# Designing a minibinder against a chronophin-like protein

This site on a chronophin-like protein from Schizophora flies poses a mixed chemical problem. A binder has to satisfy the backbone hydrogen bonds of a greasy strand, cover the nonpolar patches around it and accommodate the charged loops nearby.

Target sequence: QDLVHPAKTISDYLKSENFQGLILCFASSAFKQHLRDSGFDVVEEKERLIDGSVIDLHHAIYNKDPVKAVVIDIDFNLTAWKLMRAQVLLKNPQCLFIAGAADPRIPFGGHELLGPGAFMHIVEEANQRKAKVFGKPGAELGELLKRSFNINDPKRVLMIGDSLRSDIQFGKECGFQTMFILTEPFEVQHLQSLELNTLNCPDYVIEKLADLNNLI

Starting minibinder, 92 residues: GLPWPYLSPDDDSDESRRNRRKFLELFEDPNPGSPILMVGSDKPLSEEEIEEIIRILEEAAKKLEKKFGRTDSNPVKVIPLFNSDYRSLFSN

Folding the sequences together gives this model.
């Protein structure tokens, strides 16, 4: 599969920077393995239960691993001590702060639940420092795409998607034209009630992607 | 109506025709560089659903190329930006 995904874009970025060093990565096993297969050294983290021991908490947070980059993507086993460890490491401005997927919410089981962007934001606030984001929405992904596909005029790109936050906002931030796909009748009513702004106002709206072929 | 340019094949209004023309003008522009159809979703789409989306856009790209006389050296490109990590996490 030739899809653009965060593990690949982060690996390509790190190679382009000639990055050397240990990576602390909060992500799926597949994401971490992709980084290792790309030649990067990723912390082998054992799951820990820290229960009733301040000493154990201190050792987990302040261990001496020589981490040079913190990478945050989707990690369903994320814990308070893992976030605190990232916070401590990122006090060093030479330690890279990188994020993959940055959705603040994800759809699951008929609900919008906390997404990886929420956890990234917690660490950003604690350190007063922005992550380099290689997922949607993300400025670094946008710049990588512009270089990789030789996009000299962003207005020649039409970003099509069904998410105002992750597709339309991403496109707007990149300077692309944007097309929103309506996926639910409820969304029509919601769009009509929205206060328009530059980040969530699509340039076009279409009810079904298949209709594109009838417009050409 | 909606405050955005609404694109519908069933709408014959002057506004709909203007919106359709503006959309098509993205692909008519003689400036250097290929126009790009980029597509994403935040939904946990199946492999089959992703393939169908790509097929629809590649068909659209070919129609646009034919309509505006674009060659293999100046095609309409399709770039999928699906978060495959999300899909694999939900498909388990």
């Amino acid at each position: 599969q030739d899809l653009v995904h965060p593990a690949k874009t982060i690996s390509d970025y790190l190679k382009s920077e000639n990055f050397q060093g240990l990576i602390l990565c909060f992500a799926s096993s597949a994401f971490k393995q992709h980084l290792r297969d790309s030649g990067f050294d990723v912390v082998e983290e054992k799951e820990r239960l820290i229960d009733g021991s301040v000493i154990d908490l201190h050792h987990a947070i302040y261990n001496k691993d020589p981490v040079k980059a913190v990478v945050i993507d989707i990690d369903f086993n994320l814990t308070a001590w893992k976030l605190m460890r990232a916070q401590v490491l990122l006090k060093n401005p030479q330690c890279l702060f990188i994020a993959g997927a940055a959705d603040p919410r994800i759809p699951f089981g008929g609900h919008e639940l906390l997404g990886p962007g929420a956890f990234m934001h917690i660490v950003e606030e604690a350190n007063q420092r922005k992550a380099k984001v290689f997922g949607k929405p993300g400025a670094e992904l946008g710049e990588l795409l512009k270089r990789s596909f030789n996009i000299n005029d962003p207005k020649r790109v039409l970003m099509i998607g069904d998410s105002l936050r992750s597709d339309i906002q991403f496109g707007k931030e990149c300077g692309f034209q944007t097309m929103f796909i309506l996926t639910e009748p409820f969304e029509v009513q919601h769009l009509q009630s929205l206060e328009l702004n530059t980040l969530n106002c699509p340039d076009y709206v279409i009810e079904k992607l298949a209709d594109l072929n009838n417009l050409i | 109506g909606l405050p955005w340019p609404y694109l519908s094949p069933d709408d014959d209004s002057d506004e709909s025709r203007r919106n359709r023309r503006k959309f098509l003008e993205l692909f008519e522009d003689p400036n250097p560089g290929s126009p790009i159809l980029m597509v994403g979703s935040d939904k946990p789409l199946s492999e089959e659903e992703i393939e169908e989306i790509i097929r629809i856009l590649e068909e659209a790209a070919k129609k646009l190329e034919k309509k505006f006389g674009r060659t293999d050296s100046n095609p309409v490109k399709v770039i999928p930006l699906f978060n495959s990590d999300y899909r694999s996490l939900f498909s388990n």

All structures and binding outcomes here were computed, not measured. A script chose the changes, applying each set to the best design so far, called the parent sequence.

Mutant 1 was P5R/E58K/P80A. In the binder, loop residue Pro5 lay against target Asp203 and Tyr204, Glu58 on the second helix had no steady partner, and Pro80 on the second strand touched target Leu3. The predicted consequence for complex formation was a gain, and this became the parent sequence. Arg5 and Ala80 added backbone hydrogen bonds to target Asp203 and Asp2, respectively, and Lys58 formed a salt bridge with that same Asp2. Replacing proline frees a backbone NH, but no change was tested alone.

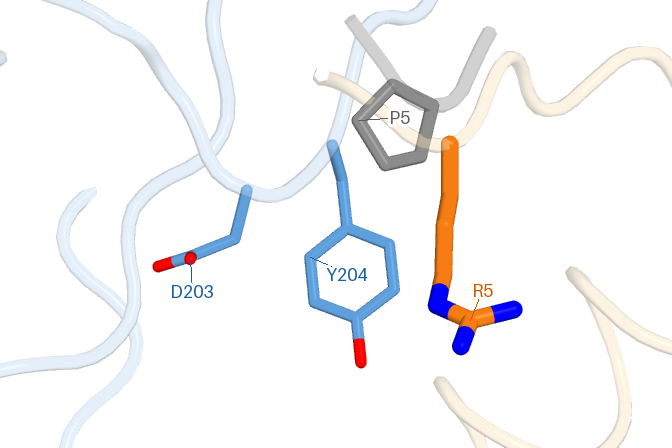
P5R beside target Asp203 and Tyr204, with the old side chain gray, the new one orange and target residues blue. These views use one predicted model apiece and draw its polar contacts as dashes; the text goes by what most predictions agree on, which may be fewer bonds.

Mutant 2 was D42G/L81V/D85I/F90Y. The binder's Asp42 hydrogen-bonded to target Ser163 and Ser166 but sat near Asp103, while strand residue Leu81 nestled among target Val4, Leu141, Leu145 and Phe170. Binder Asp85 touched target His5, and binder Phe90 had no steady contact. The variant behaved as an improved binder in the prediction, and all four changes were carried forward. Val81 touched fewer residues, Ile85 stayed on target His5, and Tyr90 reached target His5, Ala7, Ala30 and Phe31. Gly42 may have helped by removing charge repulsion, though its share is unknown.

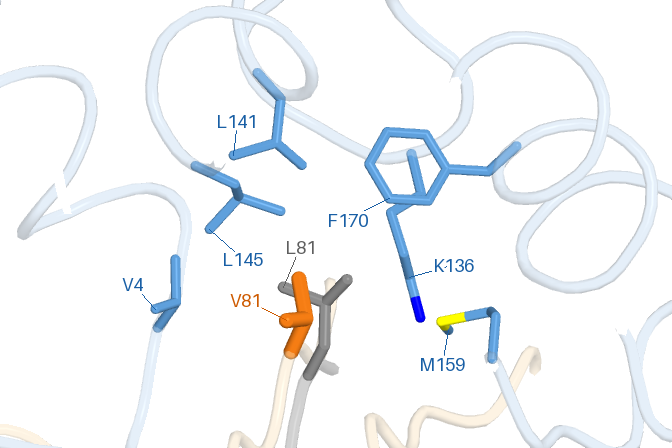
L81V among target Val4, Lys136, Leu141, Leu145 and Phe170.

Mutant 3 was R5P/P32A/A80P/Y90F. It restored two binder prolines, removed another beside target Arg156, and took the hydroxyl off the ring near target Phe31. In computed standing it matched the parent sequence, which was kept. Phe90 covered much the same patch, while the backbone bonds to target Asp203 and Asp2 disappeared, suggesting that neither was essential.

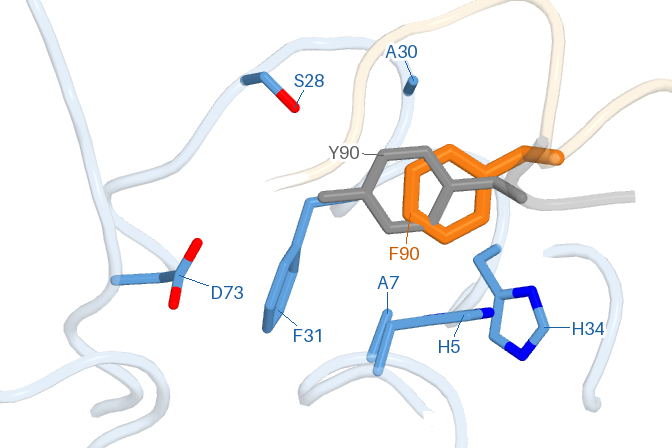
Y90F near target His5, Ala7, Ala30, Phe31 and His34.

Mutant 4 was K22R/F23I/M38E/R87Y. On the binder's first helix, Lys22 and Phe23 touched target Tyr204. Met38, on its first strand, lay among target Leu145, Val157, Met159 and Phe176, and its Arg87 grazed target Ala30. The modelled effect on binding was a loss. Arg22 and Ile23 made less contact, Tyr87 found target Leu3, and Glu38 kept its backbone pairing but lost target Leu145 and Val157. Putting a carboxylate in this oily pocket was a likely cost.

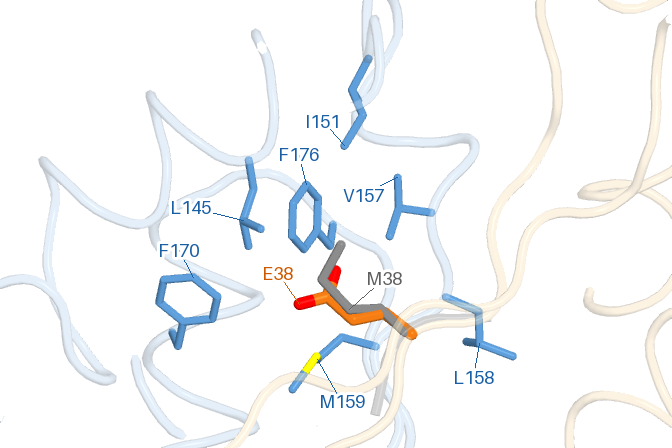
M38E among target Leu145, Val157, Met159 and Phe176.

Mutant 5 was F23M/G42V/I53K. Binder Phe23 covered target Leu158, Met179, Tyr204 and Leu212. The binder's Gly42 backbone bonded to target Asp162, and its Ile53 leaned on target Leu209. The variant was predicted to bind about as well as the parent sequence and was not adopted. Met23 retained only target Tyr204, Lys53 still reached target Leu209, and Val42 added target Ile106, Pro107 and Ser163. Gains and losses may have cancelled.

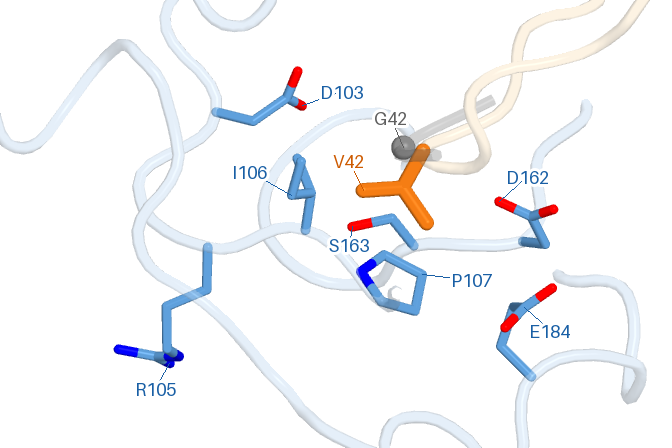
G42V beside target Ile106, Pro107, Asp162 and Ser163.

Mutant 6 was P9A/F82Y/Y90M. In the binder's loops, Pro9 touched target Asp211, Asn214 and Leu215, and Phe82 touched target Leu3. Its Tyr90 covered the patch around target Phe31. The mutant stood level with the parent sequence in the calculation, so nothing was replaced. Tyr82 preserved the old contacts, Ala9 kept only target Asn214, and Met90 had no steady partner. The ring at position 90 apparently contributed little.

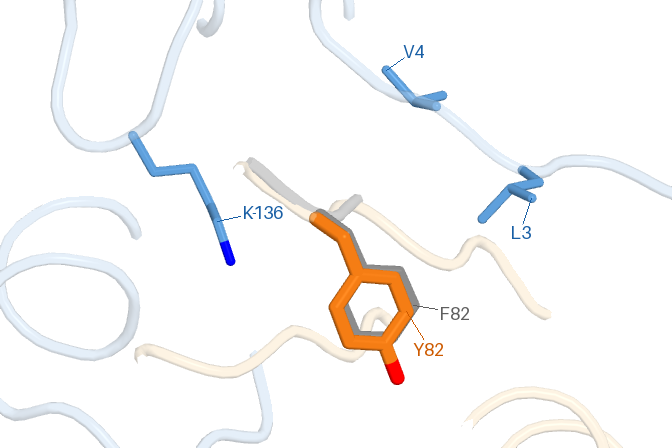
F82Y beside target Leu3, Val4 and Lys136.

Mutant 7 was G40M/V78K/R87I. Gly40, just past the binder's first strand, paired with the backbone of target Ile160, while binder Val78 and Arg87 only brushed the target. The expected consequence for the complex was a loss. Lys78 and Ile87 offered little contact. Met40 pressed against target Lys136, Met159 and Phe170, and the next two binder residues lost hydrogen bonds to target Asp162 and Asp167. The added bulk probably displaced this loop.

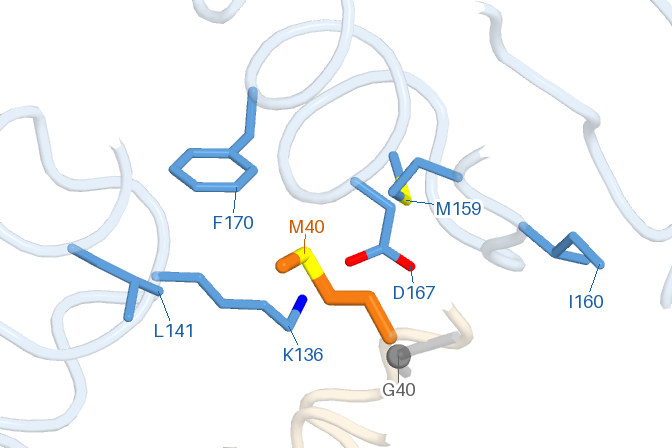
G40M among target Lys136, Met159, Asp167 and Phe170.

Mutant 8 was M38L/G40Y/A60L/V81I. Binder Met38 and Val81 shared target Leu145, Gly40 paired with target Ile160, and helical Ala60 faced target Leu212. The variant was modelled as a severely compromised binder. Leu60 gained contacts, but Leu38 lost target Leu145, and Tyr40 lay against target Lys136 while Ile81 let go of it. Crowding is a plausible explanation, since three positions grew at once.

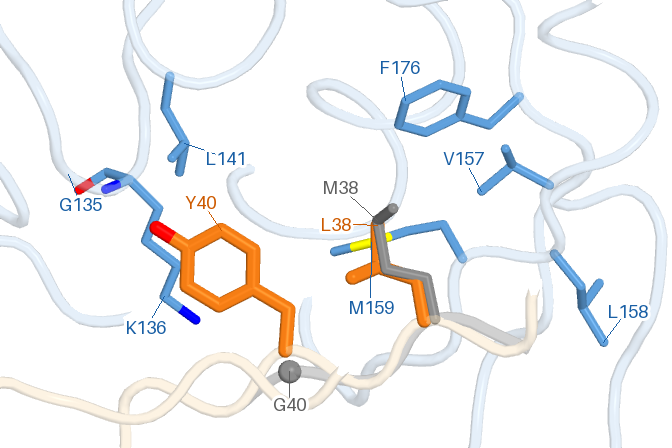
M38L/G40Y near target Lys136, Val157, Met159 and Phe176.

Mutant 9 was W4K/M38Y/K43H. Binder Trp4 spread over target Leu191, Leu194, Leu196, Pro202 and Val205. The binder's Met38 filled its pocket, and its Lys43 formed a salt bridge with target Glu184. This set underperformed the parent sequence in predicted binding. Lys4 lost two of the leucines, His43 traded the bridge for a hydrogen bond, and Tyr38 lost both pocket contacts and backbone pairing. A rigid ring may not fit where flexible methionine did, although all three changes could have hurt.

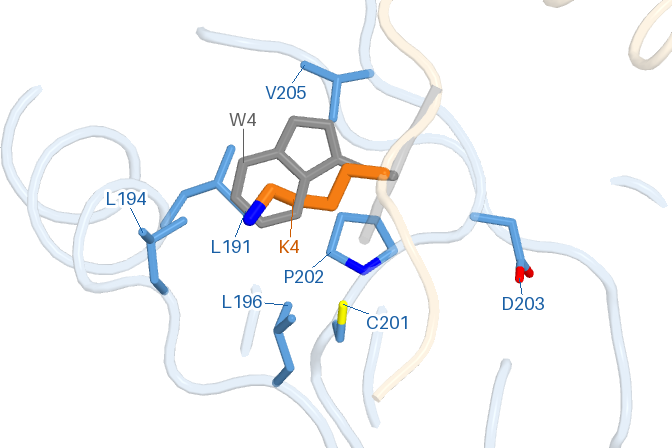
W4K beside target Leu191, Leu194, Leu196, Pro202 and Val205.

Mutant 10 was V39D/E59H/A60H. Val39 on the binder's first strand rested on target Ile160, while Glu59 and Ala60 on its second helix met target Asn213 and Leu212. The predicted consequence for complex formation was a large loss. The binder could not be placed reliably, so no contacts explain the result. A buried charge at 39 and bulk at 60 are both possible causes.

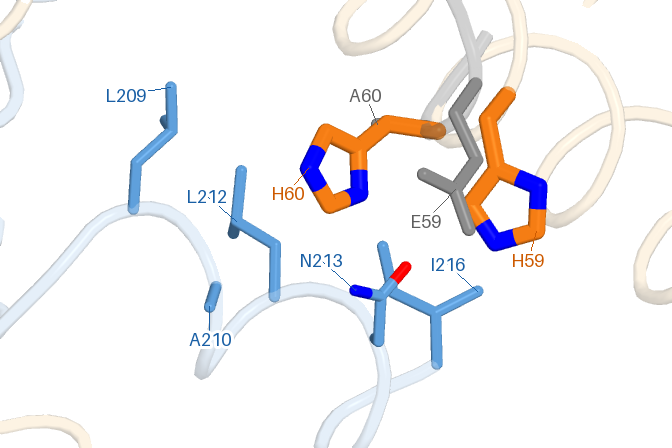
E59H/A60H near target Leu209, Leu212, Asn213 and Ile216.

Mutant 11 was K22V/E28A/R87D/Y90R. Among these helical binder residues, Lys22 touched target Tyr204 and Tyr90 touched target Phe31, while the others made little or no contact. In the model, the variant behaved like the parent sequence, which stayed in place. Val22 still met target Tyr204, and the other three had no steady contacts, again suggesting that the last helix mattered little.

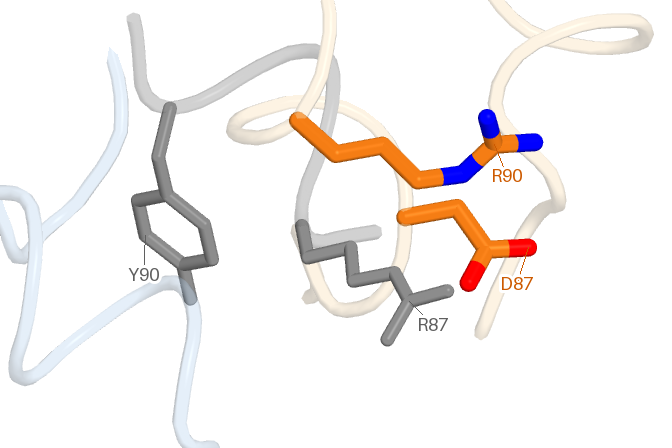
R87D/Y90R with the old binder overlaid on the new pose and no target residue near enough to draw.

Mutant 12 was L7F/S41N/K67Y. Binder Leu7 sat against target Tyr204, Ile206 and Leu215. The binder's Ser41 bonded to target Asp162 and Asp167, and its Lys67 skimmed target Ile216. The mutant's computed standing fell below that of the parent sequence. Tyr67 remained peripheral, and Phe7 added target Met179 as nearby binder Pro9 lost contacts. Asn41 found new partners but gave up target Asp162. Larger side chains may have shifted both loops.

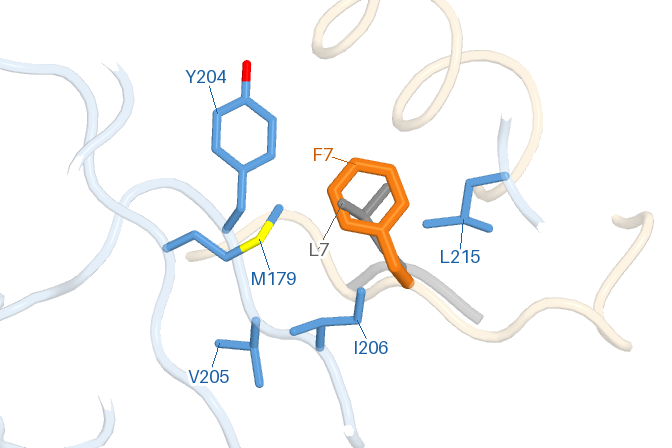
L7F among target Met179, Tyr204, Ile206 and Leu215.

Mutant 13 was F23I/L26I/R70Q/F82M. On the binder's first helix, Phe23 covered the patch around target Leu158, and Leu26 touched target Gln177. In its loops, Arg70 sat near the like-charged target Arg156, and Phe82 touched target Leu3. The predicted effect on binding was negligible, and the parent sequence was retained. Gln70 removed the charge, Met82 kept only its backbone bond, and Ile23 kept only target Tyr204. Binder Ile26 and Phe27 now covered target Leu158, perhaps compensating.

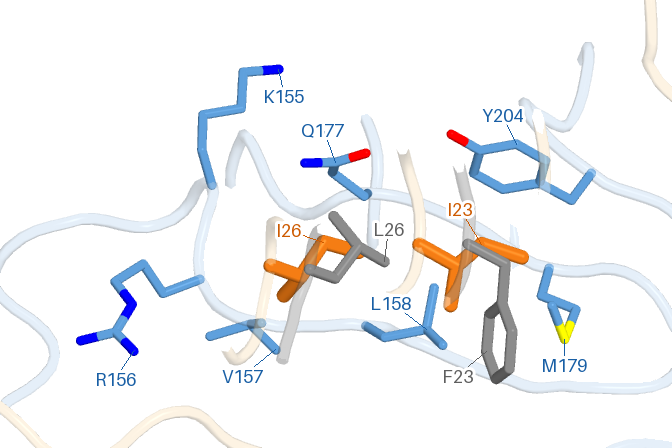
F23I/L26I near target Arg156, Leu158, Gln177 and Tyr204.

Mutant 14 was S41R/G42F/F82Y/Y90R. Binder Ser41 and Gly42 both bonded to target Asp162, while the rings at 82 and 90 touched target Leu3 and Phe31. The variant came out as a weaker predicted binder. Arg41 formed a salt bridge with target Asp162 and Phe42 met target Pro107, but binder Lys43 lost its bridge to target Glu184. F82Y and Y90R had appeared in neutral mutants, so bulk at 41 and 42 seems the likelier cause.

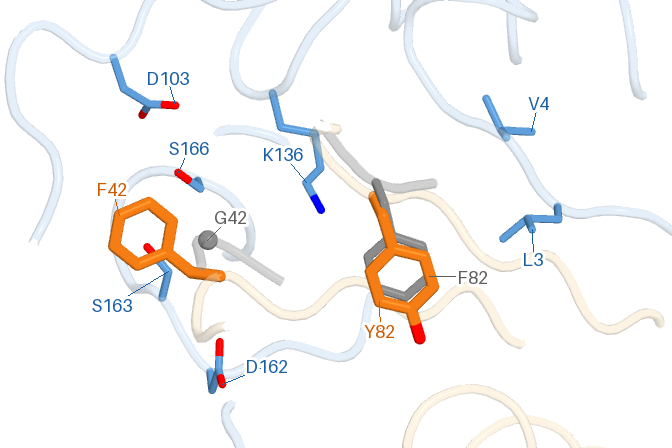
G42F/F82Y with target Leu3, Val4, Asp162 and Ser163.

Mutant 15 was G40H/S41D/L64H. Binder Gly40 paired with target Ile160, Ser41 bonded to two target aspartates, and helical Leu64 touched target Ile216. In predicted binding, it fell far short of the parent sequence. His64 kept its contact and His40 bonded to target Lys136 and Asp167, but Asp41 lost the serine's hydrogen bonds. Crowding at 40 and an acid facing other acids probably outweighed the new bonds.

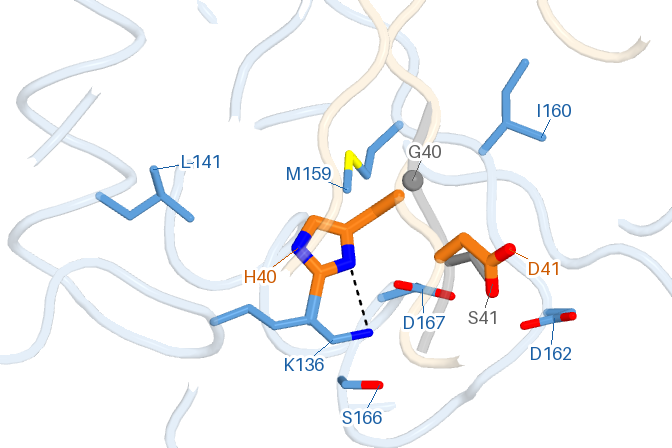
G40H/S41D near target Lys136, Asp162 and Asp167.

The best predicted binder was mutant 2, which carried P5R/D42G/E58K/P80A/L81V/D85I/F90Y relative to the start.

Final sequence: GLPWRYLSPDDDSDESRRNRRKFLELFEDPNPGSPILMVGSGKPLSEEEIEEIIRILKEAAKKLEKKFGRTDSNPVKVIAVFNSIYRSLYSN

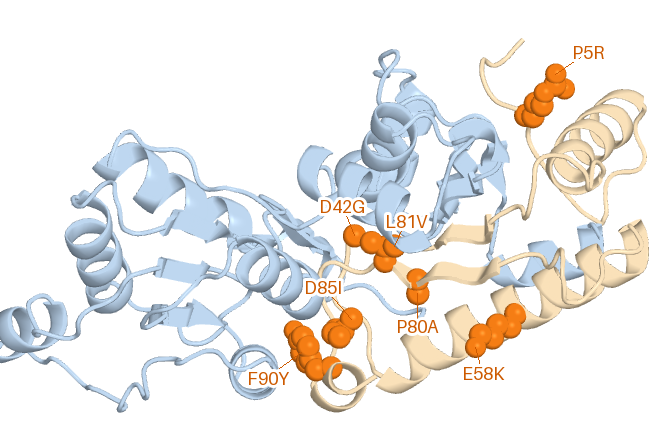
The final complex, with the target pale blue, the binder pale orange and side chains that differ from the start as orange spheres.

Because changes always came in groups, the lessons for single positions are inferences. The predictions favored a binder strand paired along target Arg156 to Ile160, with flexible, nonpolar Met38 and hydrophobic Val39 on the binder side. In the following loop they favored glycine at 40, a small hydrogen-bonding serine at 41, an uncharged residue at 42 and a lysine at 43 within reach of target Glu184.

Around that core, the favored binder had a broad aromatic at 4, leucine at 7 and compact nonpolar side chains at 60 and 81, while positions 23, 82 and 90 tolerated several replacements. The predictions argued against acids at 38, 39 or 41 and against added bulk at 40, 41 or 60, even when the larger side chain made new contacts.